# Side-chain substitutions in a nanobody against a nematode CARD protein

A lone arginine lies among the lysines, acidic residues and hydrophobic side chains of a largely helical site on the CARD domain-containing protein of Plectus sambesii. That site was the target of a 112-residue nanobody (VHH). All structures and binding effects described here were computed, and none was measured.

Target sequence: MDEINKRTLQLSTEMLVNDLLLSEAGIYAEMEAIPKINELLNQVEQKEKNESRKAAVEYLLAELQQFSNAAYHIFMDAIEKTGQKDIADKIIKEIRPNAVHLVLQEKKAKSG

Starting nanobody: EVQLVESGGGLVQAGGSLRLSCVASGIKLHRWGDAWYRQPPGNERDWVATIGRSGKIYADSVKGRFTVSRDNAKNTLYLQMNSLEPEDTATYYCWDEMKVIWGQGTLVTVSS

Co-folded model of the target and the binder:
Amino acid sequence: MDEINKRTLQLSTEMLVNDLLLSEAGIYAEMEAIPKINELLNQVEQKEKNESRKAAVEYLLAELQQFSNAAYHIFMDAIEKTGQKDIADKIIKEIRPNAVHLVLQEKKAKSG
Amino acid sequence: EVQLVESGGGLVQAGGSLRLSCVASGIKLHRWGDAWYRQPPGNERDWVATIGRSGKIYADSVKGRFTVSRDNAKNTLYLQMNSLEPEDTATYYCWDEMKVIWGQGTLVTVSS
């Protein structure tokens, strides 16, 4: 996954842990479109049932970063499709611009 | 191979209008997300507008004045800018969310 997409997920973690609904909103069905995702979704669903929604969201966001750029966009689309568009919009308006800014600054600092 | 090329920038009086174009080559623009950013002189790159799968989202500073659109047949992203003000002066960049790439930018100067 591209660094901007990873950073966007990282910066979104606190909000998503607090606010994102998983099984209650039906997000797993929408995320099944991500290639090779089924094992991860099973683990996330187990954590939601056995621990908490917050623990499951935290685990999902950490592991999803190992997937493709398409996985990022399918996840964002799944949030919208499950009636959580306000969450997706906040990421697009507030969090993603900050992620872009930080990654551009980091690239500038490394090239010196 | 993969390029985004912005055009349509120039010098315009306050209250005027401009239409920016971004032609993609080597990649097809995707409904998952394309965006405009702008970088005012001496400042950081700011988000302007996103056209996504289910709609269009704008920064508060451009609401009601700017319209983003996409023509998939021409593989072109547009930004219609009306009621331009001096604070709209910036280099405008096209952004493709899927490939996570930028164009080279087009300069817009709004004079009072």

Residues are numbered sequentially along each chain, without an antibody numbering scheme. In the starting model, the nanobody's CDR1 lay against target H73 and I74, while CDR2 reached target D77, E80, D89, I92 and K93. CDR3 met target D2, I4, H73 and R96, and framework residues covered target P97, V100 and H101. Every substitution was made in the nanobody, and each variant was compared with the working design, the best obtained up to that point.

1. V100N, in CDR3, improved predicted binding. The nanobody's valine had packed against target D2 and I4. Asparagine gave up I4 but stayed against D2 and formed a hydrogen bond with it, as an amide can beside a carboxylate. Nearby, nanobody W95 gained packing on target R96 and V100, and M98 replaced E97 in packing on target H73. The benefit may have come from the new bond or from these neighboring adjustments. This variant became the working design.

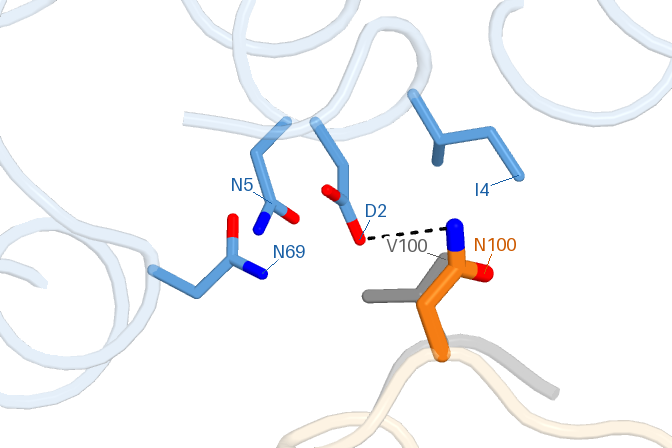
V100N is shown with target D2, I4, N5 and N69, with the old side chain gray, the new one orange and target residues blue, as in all the close-ups. Throughout, dashed lines are the polar contacts of just the one model drawn; the description keeps to bonds found in a majority of the models.

2. G55R, in CDR2, was predicted to stabilize the complex. Glycine had made no lasting contact, whereas arginine reached target E80 and D89 and formed salt bridges with both. Nanobody I57 lost its packing on D89, and D60 lost its salt bridge to target K93. A long, positively charged side chain suited this acidic patch, and filling the vacant position apparently outweighed those losses. R55 was carried forward.

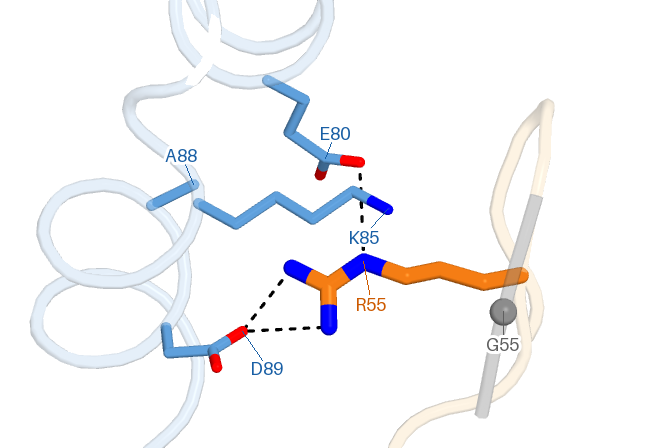
G55R is shown with target E80, K85, A88 and D89.

3. N100L left predicted binding essentially unchanged. Leucine could not keep asparagine's hydrogen bond to target D2, but it packed against both D2 and I4. Elsewhere, nanobody Y37 gained contact with target P97, while W95 lost its packing on target R96. The hydrogen bond was evidently dispensable, perhaps because hydrophobic contact compensated, although the contacts did not show why leucine should serve better than the original valine. The working design kept N100.

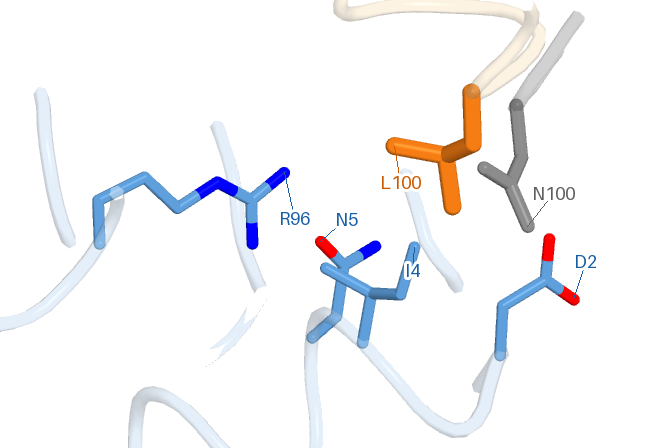
N100L is shown with target D2, I4, N5 and R96.

4. With R55A, predicted binding was reduced. The salt bridges to target E80 and D89 disappeared, and the alanine methyl group only grazed target E80 and K85. Nanobody D60 recovered its salt bridge to target K93, but this did not make up the difference. A very small residue seemed to serve this position poorly, though the variant removed charge and bulk together and could not distinguish their effects. Arginine was retained.

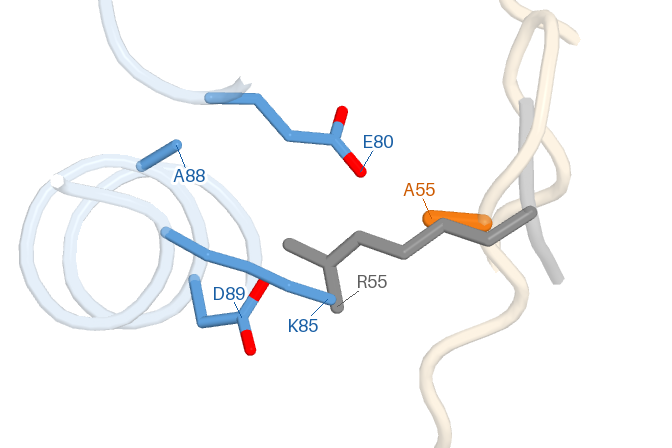
R55A is shown with target E80, K85, A88 and D89.

5. E97S, in CDR3, was predicted to impair binding. Glutamate had packed on target H73 and formed a salt bridge with target R96. Serine made a hydrogen bond to H73 but offered no charge to R96, and the bond between nanobody N100 and target D2 was lost as well. A neutral hydroxyl was probably an inadequate replacement for a carboxylate facing arginine. The substitution was discarded.

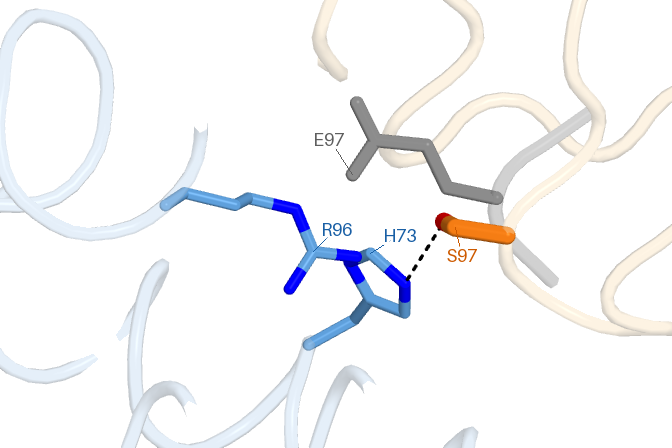
E97S is shown with target H73 and R96.

6. W32F in CDR1 and K99D in CDR3, introduced together, improved predicted binding. Phenylalanine packed on target H73 and I74 just as tryptophan had, so the smaller ring sufficed for that surface. Neither lysine nor aspartate at position 99 made a persistent contact with the target. The contacts therefore did not explain the gain, and it could not be assigned to either substitution. Both entered the working design.

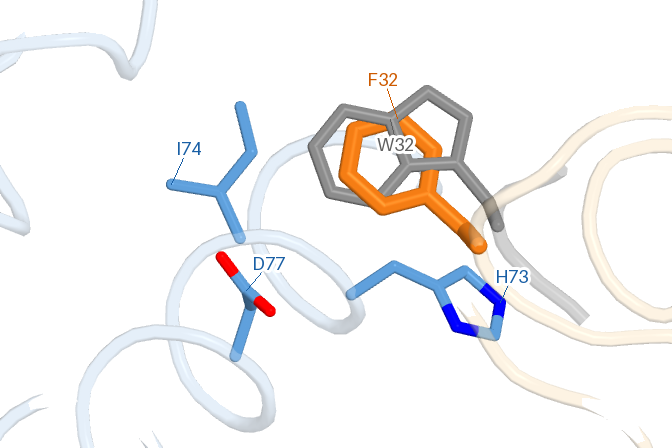
W32F is shown with target H73, I74 and D77.

7. The combination of G52Y and I57Y in CDR2 with E97D in CDR3 was predicted to stabilize the complex. Y52 packed on target E80 and I92, where glycine had contributed no stable contact. I57 had lain against target I92 and K93; its replacement, Y57, packed on I92 and D89 and hydrogen-bonded to D89. Tyrosine suits such a mixed surface because its ring can cover hydrophobic atoms while its hydroxyl engages a carboxylate. The shorter D97 gave up packing on target H73 but preserved the salt bridge to target R96. In the framework, E44 exchanged a hydrogen bond to target H101 for a salt bridge to target K108. The three substitutions were adopted together, with their individual contributions unresolved.

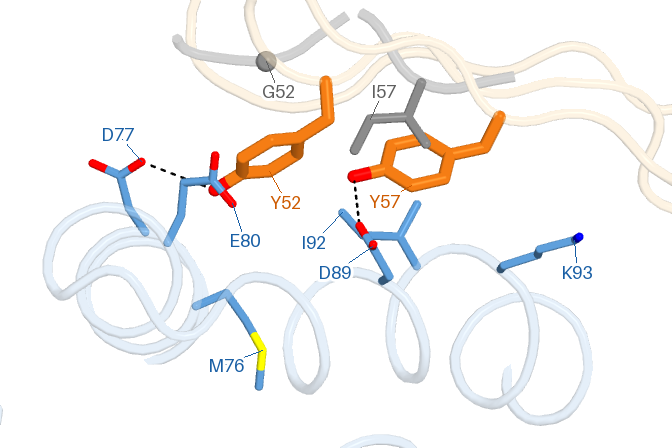
I57Y and G52Y are shown with target M76, D77, E80, D89, I92 and K93.

8. G33A, in CDR1, improved predicted binding. Neither glycine nor alanine held a steady contact with the target. However, the adjacent F32 gained packing on target Y72 and M76, and nanobody Y57 gained packing on target K93, while the E44 salt bridge to target K108 was lost. Alanine restricts the backbone more than glycine does, so it may have acted indirectly by positioning the neighboring ring. A33 joined the working design.

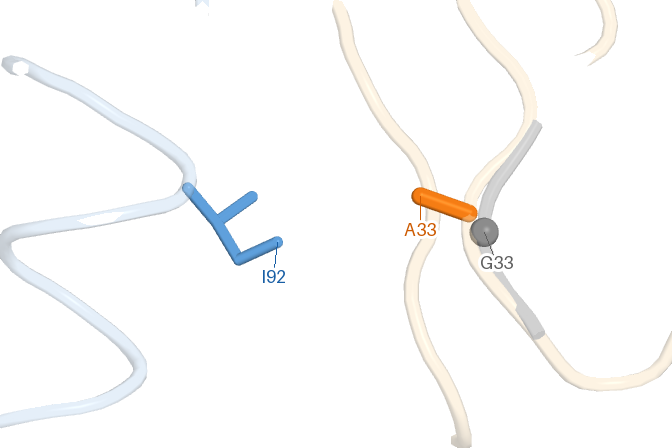
G33A is shown with target I92.

9. Predicted binding was about the same after M98L, in CDR3. Leucine packed on target H73, as methionine had. Nanobody D97 gained a hydrogen bond to H73, but F32 lost contact with target Y72, and R53 came near the like charge of target K81. The two similarly sized hydrophobic residues appeared to cover the histidine comparably well. M98 stayed in place.

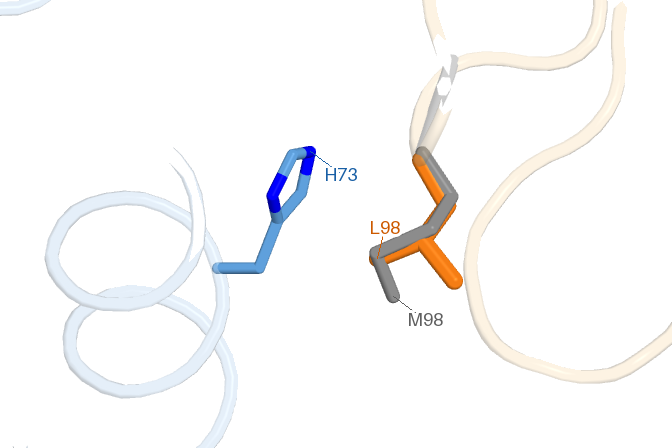
M98L is shown with target H73.

10. Y58K, in CDR2, also made no appreciable difference to predicted binding. Tyrosine and lysine each had only marginal contact with target K93, and no other contact changed. The side chain probably lay too far out for the loss of a ring or the addition of a charge to matter. The working design was unaltered.

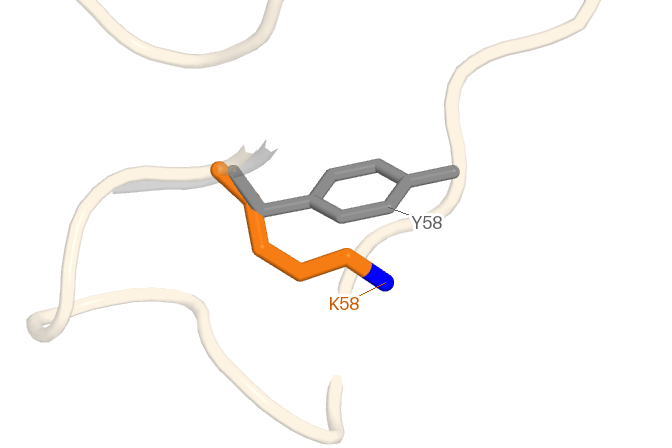
Y58K is shown with no target residue close enough to be drawn.

11. D97T greatly reduced predicted binding. Threonine formed hydrogen bonds with target H73, including one through the backbone, but the salt bridge to target R96 was gone. Nanobody F32 also lost its packing on target Y72 and M76, and R53 lost contact with target E80 and approached target K81. As with serine, hydrogen bonding to the histidine did not appear to compensate for the missing charge pair. Aspartate was kept.

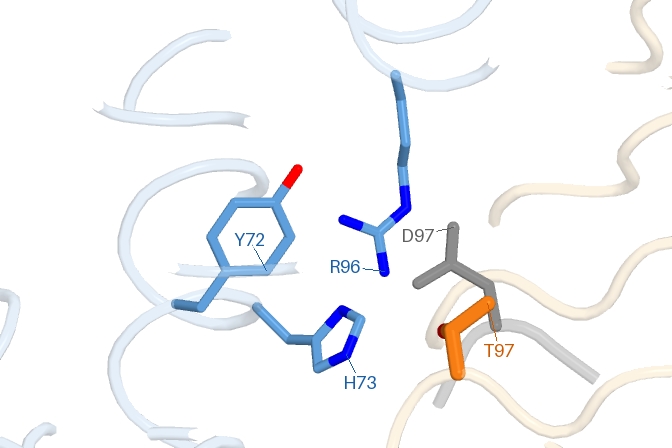
D97T is shown with target Y72, H73 and R96.

12. M98I left predicted binding effectively unchanged. Isoleucine took over methionine's packing on target H73. As in the leucine variant, nanobody D97 gained a hydrogen bond to H73 while F32 lost contact with target Y72. This exposed histidine seemed to accept straight and branched hydrophobic partners alike. The working design retained methionine.

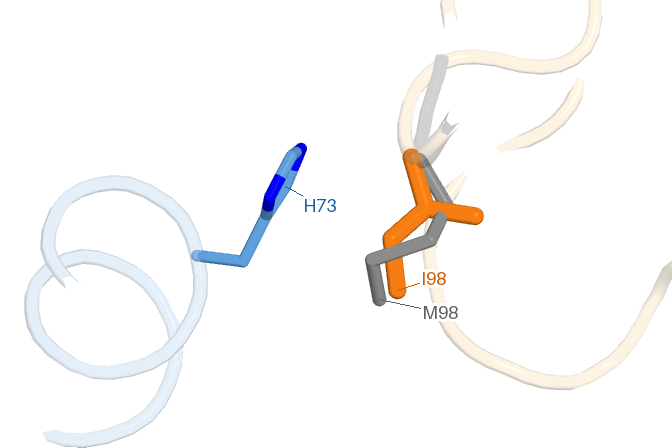
M98I is shown with target H73.

13. D97G was predicted to destabilize the complex severely. A backbone hydrogen bond to target R96 replaced the aspartate's salt bridge. Nanobody F32 and A33 gained packing on target I92, and W95 on target R96, yet these additions did not rescue the variant. Loss of the carboxylate was again the likely cause, possibly compounded by the flexibility of glycine. The variant was set aside.

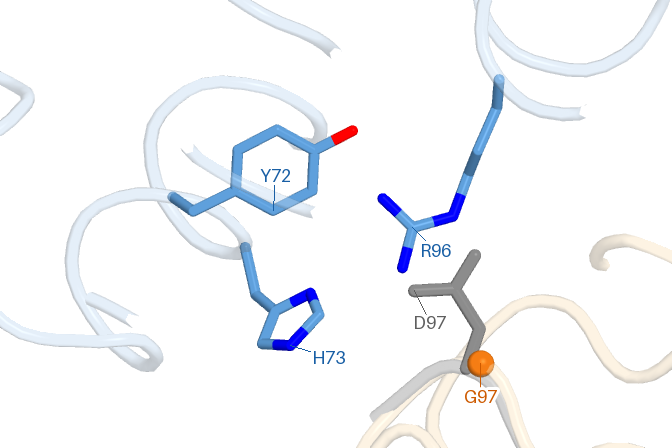
D97G is shown with target Y72, H73 and R96.

14. Y52W, R55P and N100R together reduced predicted binding sharply. In the working design, Y52 had by then hydrogen-bonded to target D77 and packed on I92. Tryptophan lost that bond but spread over target M76, E80, A88 and I92. Proline abolished the salt bridges from R55 to target E80 and D89, only brushed target K85, and may have strained CDR2. N100 had been making little contact with target D2 and I4; arginine formed a salt bridge with D2, packed on I4 and hydrogen-bonded to target N5, but also placed a positive charge near target R96. Any of the three could have been responsible, and none was carried forward.

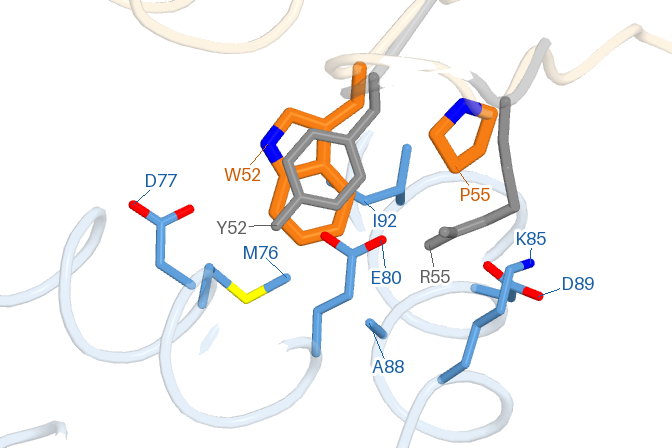
Y52W and R55P are shown with target M76, D77, E80, K85, A88, D89 and I92.

15. D97W was predicted to impair binding greatly. The model could not place this variant on the target with confidence, so its contacts could not be interpreted. Tryptophan necessarily removed the charge that had paired with target R96, and its bulk may also have been hard to accommodate. D97 remained in the working design.

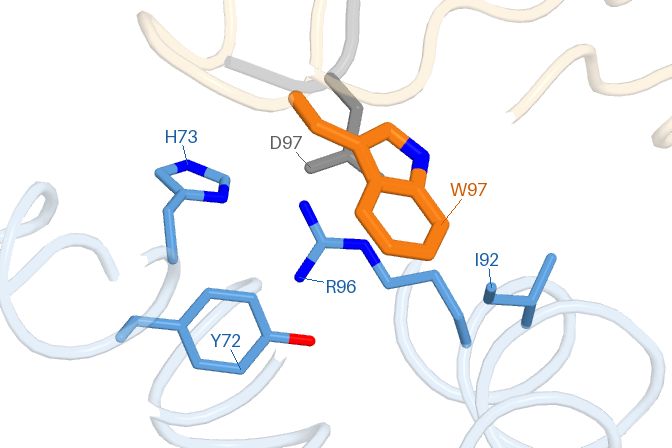
D97W is shown with target Y72, H73, I92 and R96.

16. With R55L, predicted binding was roughly unchanged. Leucine lost the salt bridges to target E80 and D89 and made only slight contact with target K85, on which arginine had packed. Nanobody Y52 replaced R53 in packing on E80. The salt bridges were thus not essential in this background. Since glycine and alanine had fared worse than arginine, side-chain size may have mattered more than charge, although leucine's sparse contacts did not explain its performance and the alanine variant had been tested in an earlier design. R55 was retained.

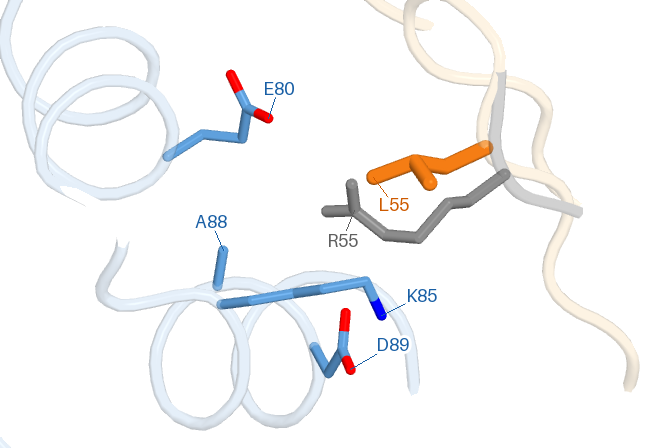
R55L is shown with target E80, K85, A88 and D89.

17. Y58Q had no clear effect on predicted binding. Glutamine, like tyrosine, scarcely reached target K93. Nanobody D60 gained a salt bridge to that lysine while Y57 lost its packing on it, an apparently even exchange. Position 58 again behaved as a peripheral site, and tyrosine was kept.

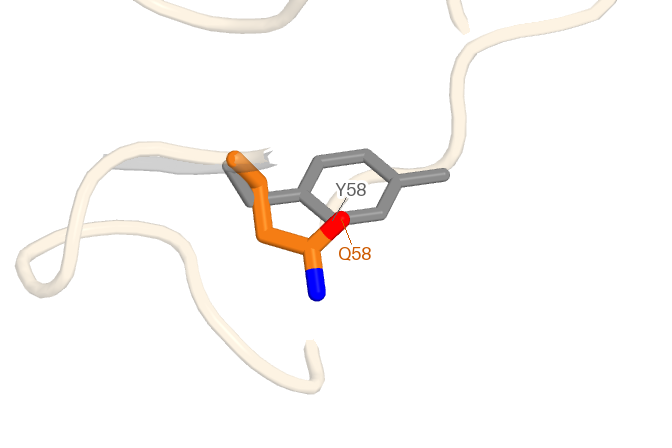
Y58Q is shown with no target residue close enough to be drawn.

The best design overall was the one established by variant 8, carrying W32F, G33A, G52Y, G55R, I57Y, E97D, K99D and V100N. Its predicted binding was greatly improved over that of the starting nanobody, and its interface was modelled with confidence.

Final nanobody: EVQLVESGGGLVQAGGSLRLSCVASGIKLHRFADAWYRQPPGNERDWVATIYRSRKYYADSVKGRFTVSRDNAKNTLYLQMNSLEPEDTATYYCWDDMDNIWGQGTLVTVSS

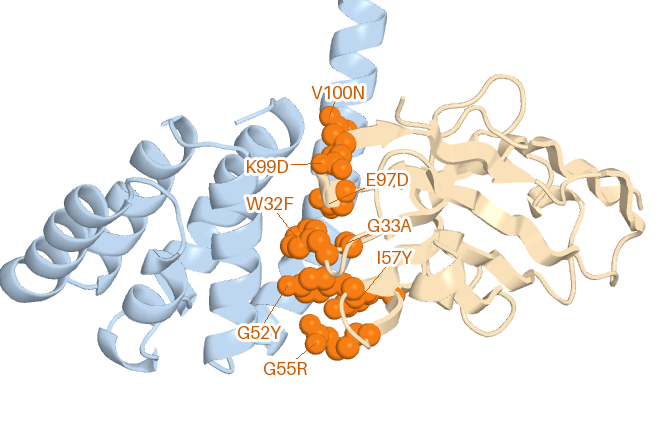
The final complex is shown with the target pale blue, the nanobody pale orange and the side chains that differ from the start as orange spheres.

Above all, the predictions favored an acidic residue at nanobody position 97, opposite target R96. Glutamate and aspartate both made the salt bridge, whereas serine, threonine, glycine and tryptophan all reduced predicted binding. The favored design also placed an aromatic ring at position 32 against target Y72, H73 and M76, with alanine preferred to glycine beside it. Tyrosines at 52 and 57, tested only as part of a group, covered target I92 and hydrogen-bonded to target D77 and D89. Nanobody R53 paired with target D77, and Y37, W47, W95 and W102 covered the stretch from target K93 to V100, although these residues were never varied.

Elsewhere the predictions allowed more latitude. Position 55 favored a substantial side chain, with leucine about equal to arginine. Position 98 accepted methionine, leucine or isoleucine against target H73, position 100 accepted asparagine or leucine, and position 58 was indifferent to the changes tried. The changes they disfavored were removal of the negative charge at 97, a very small residue at 55, and the combination of W52, P55 and R100.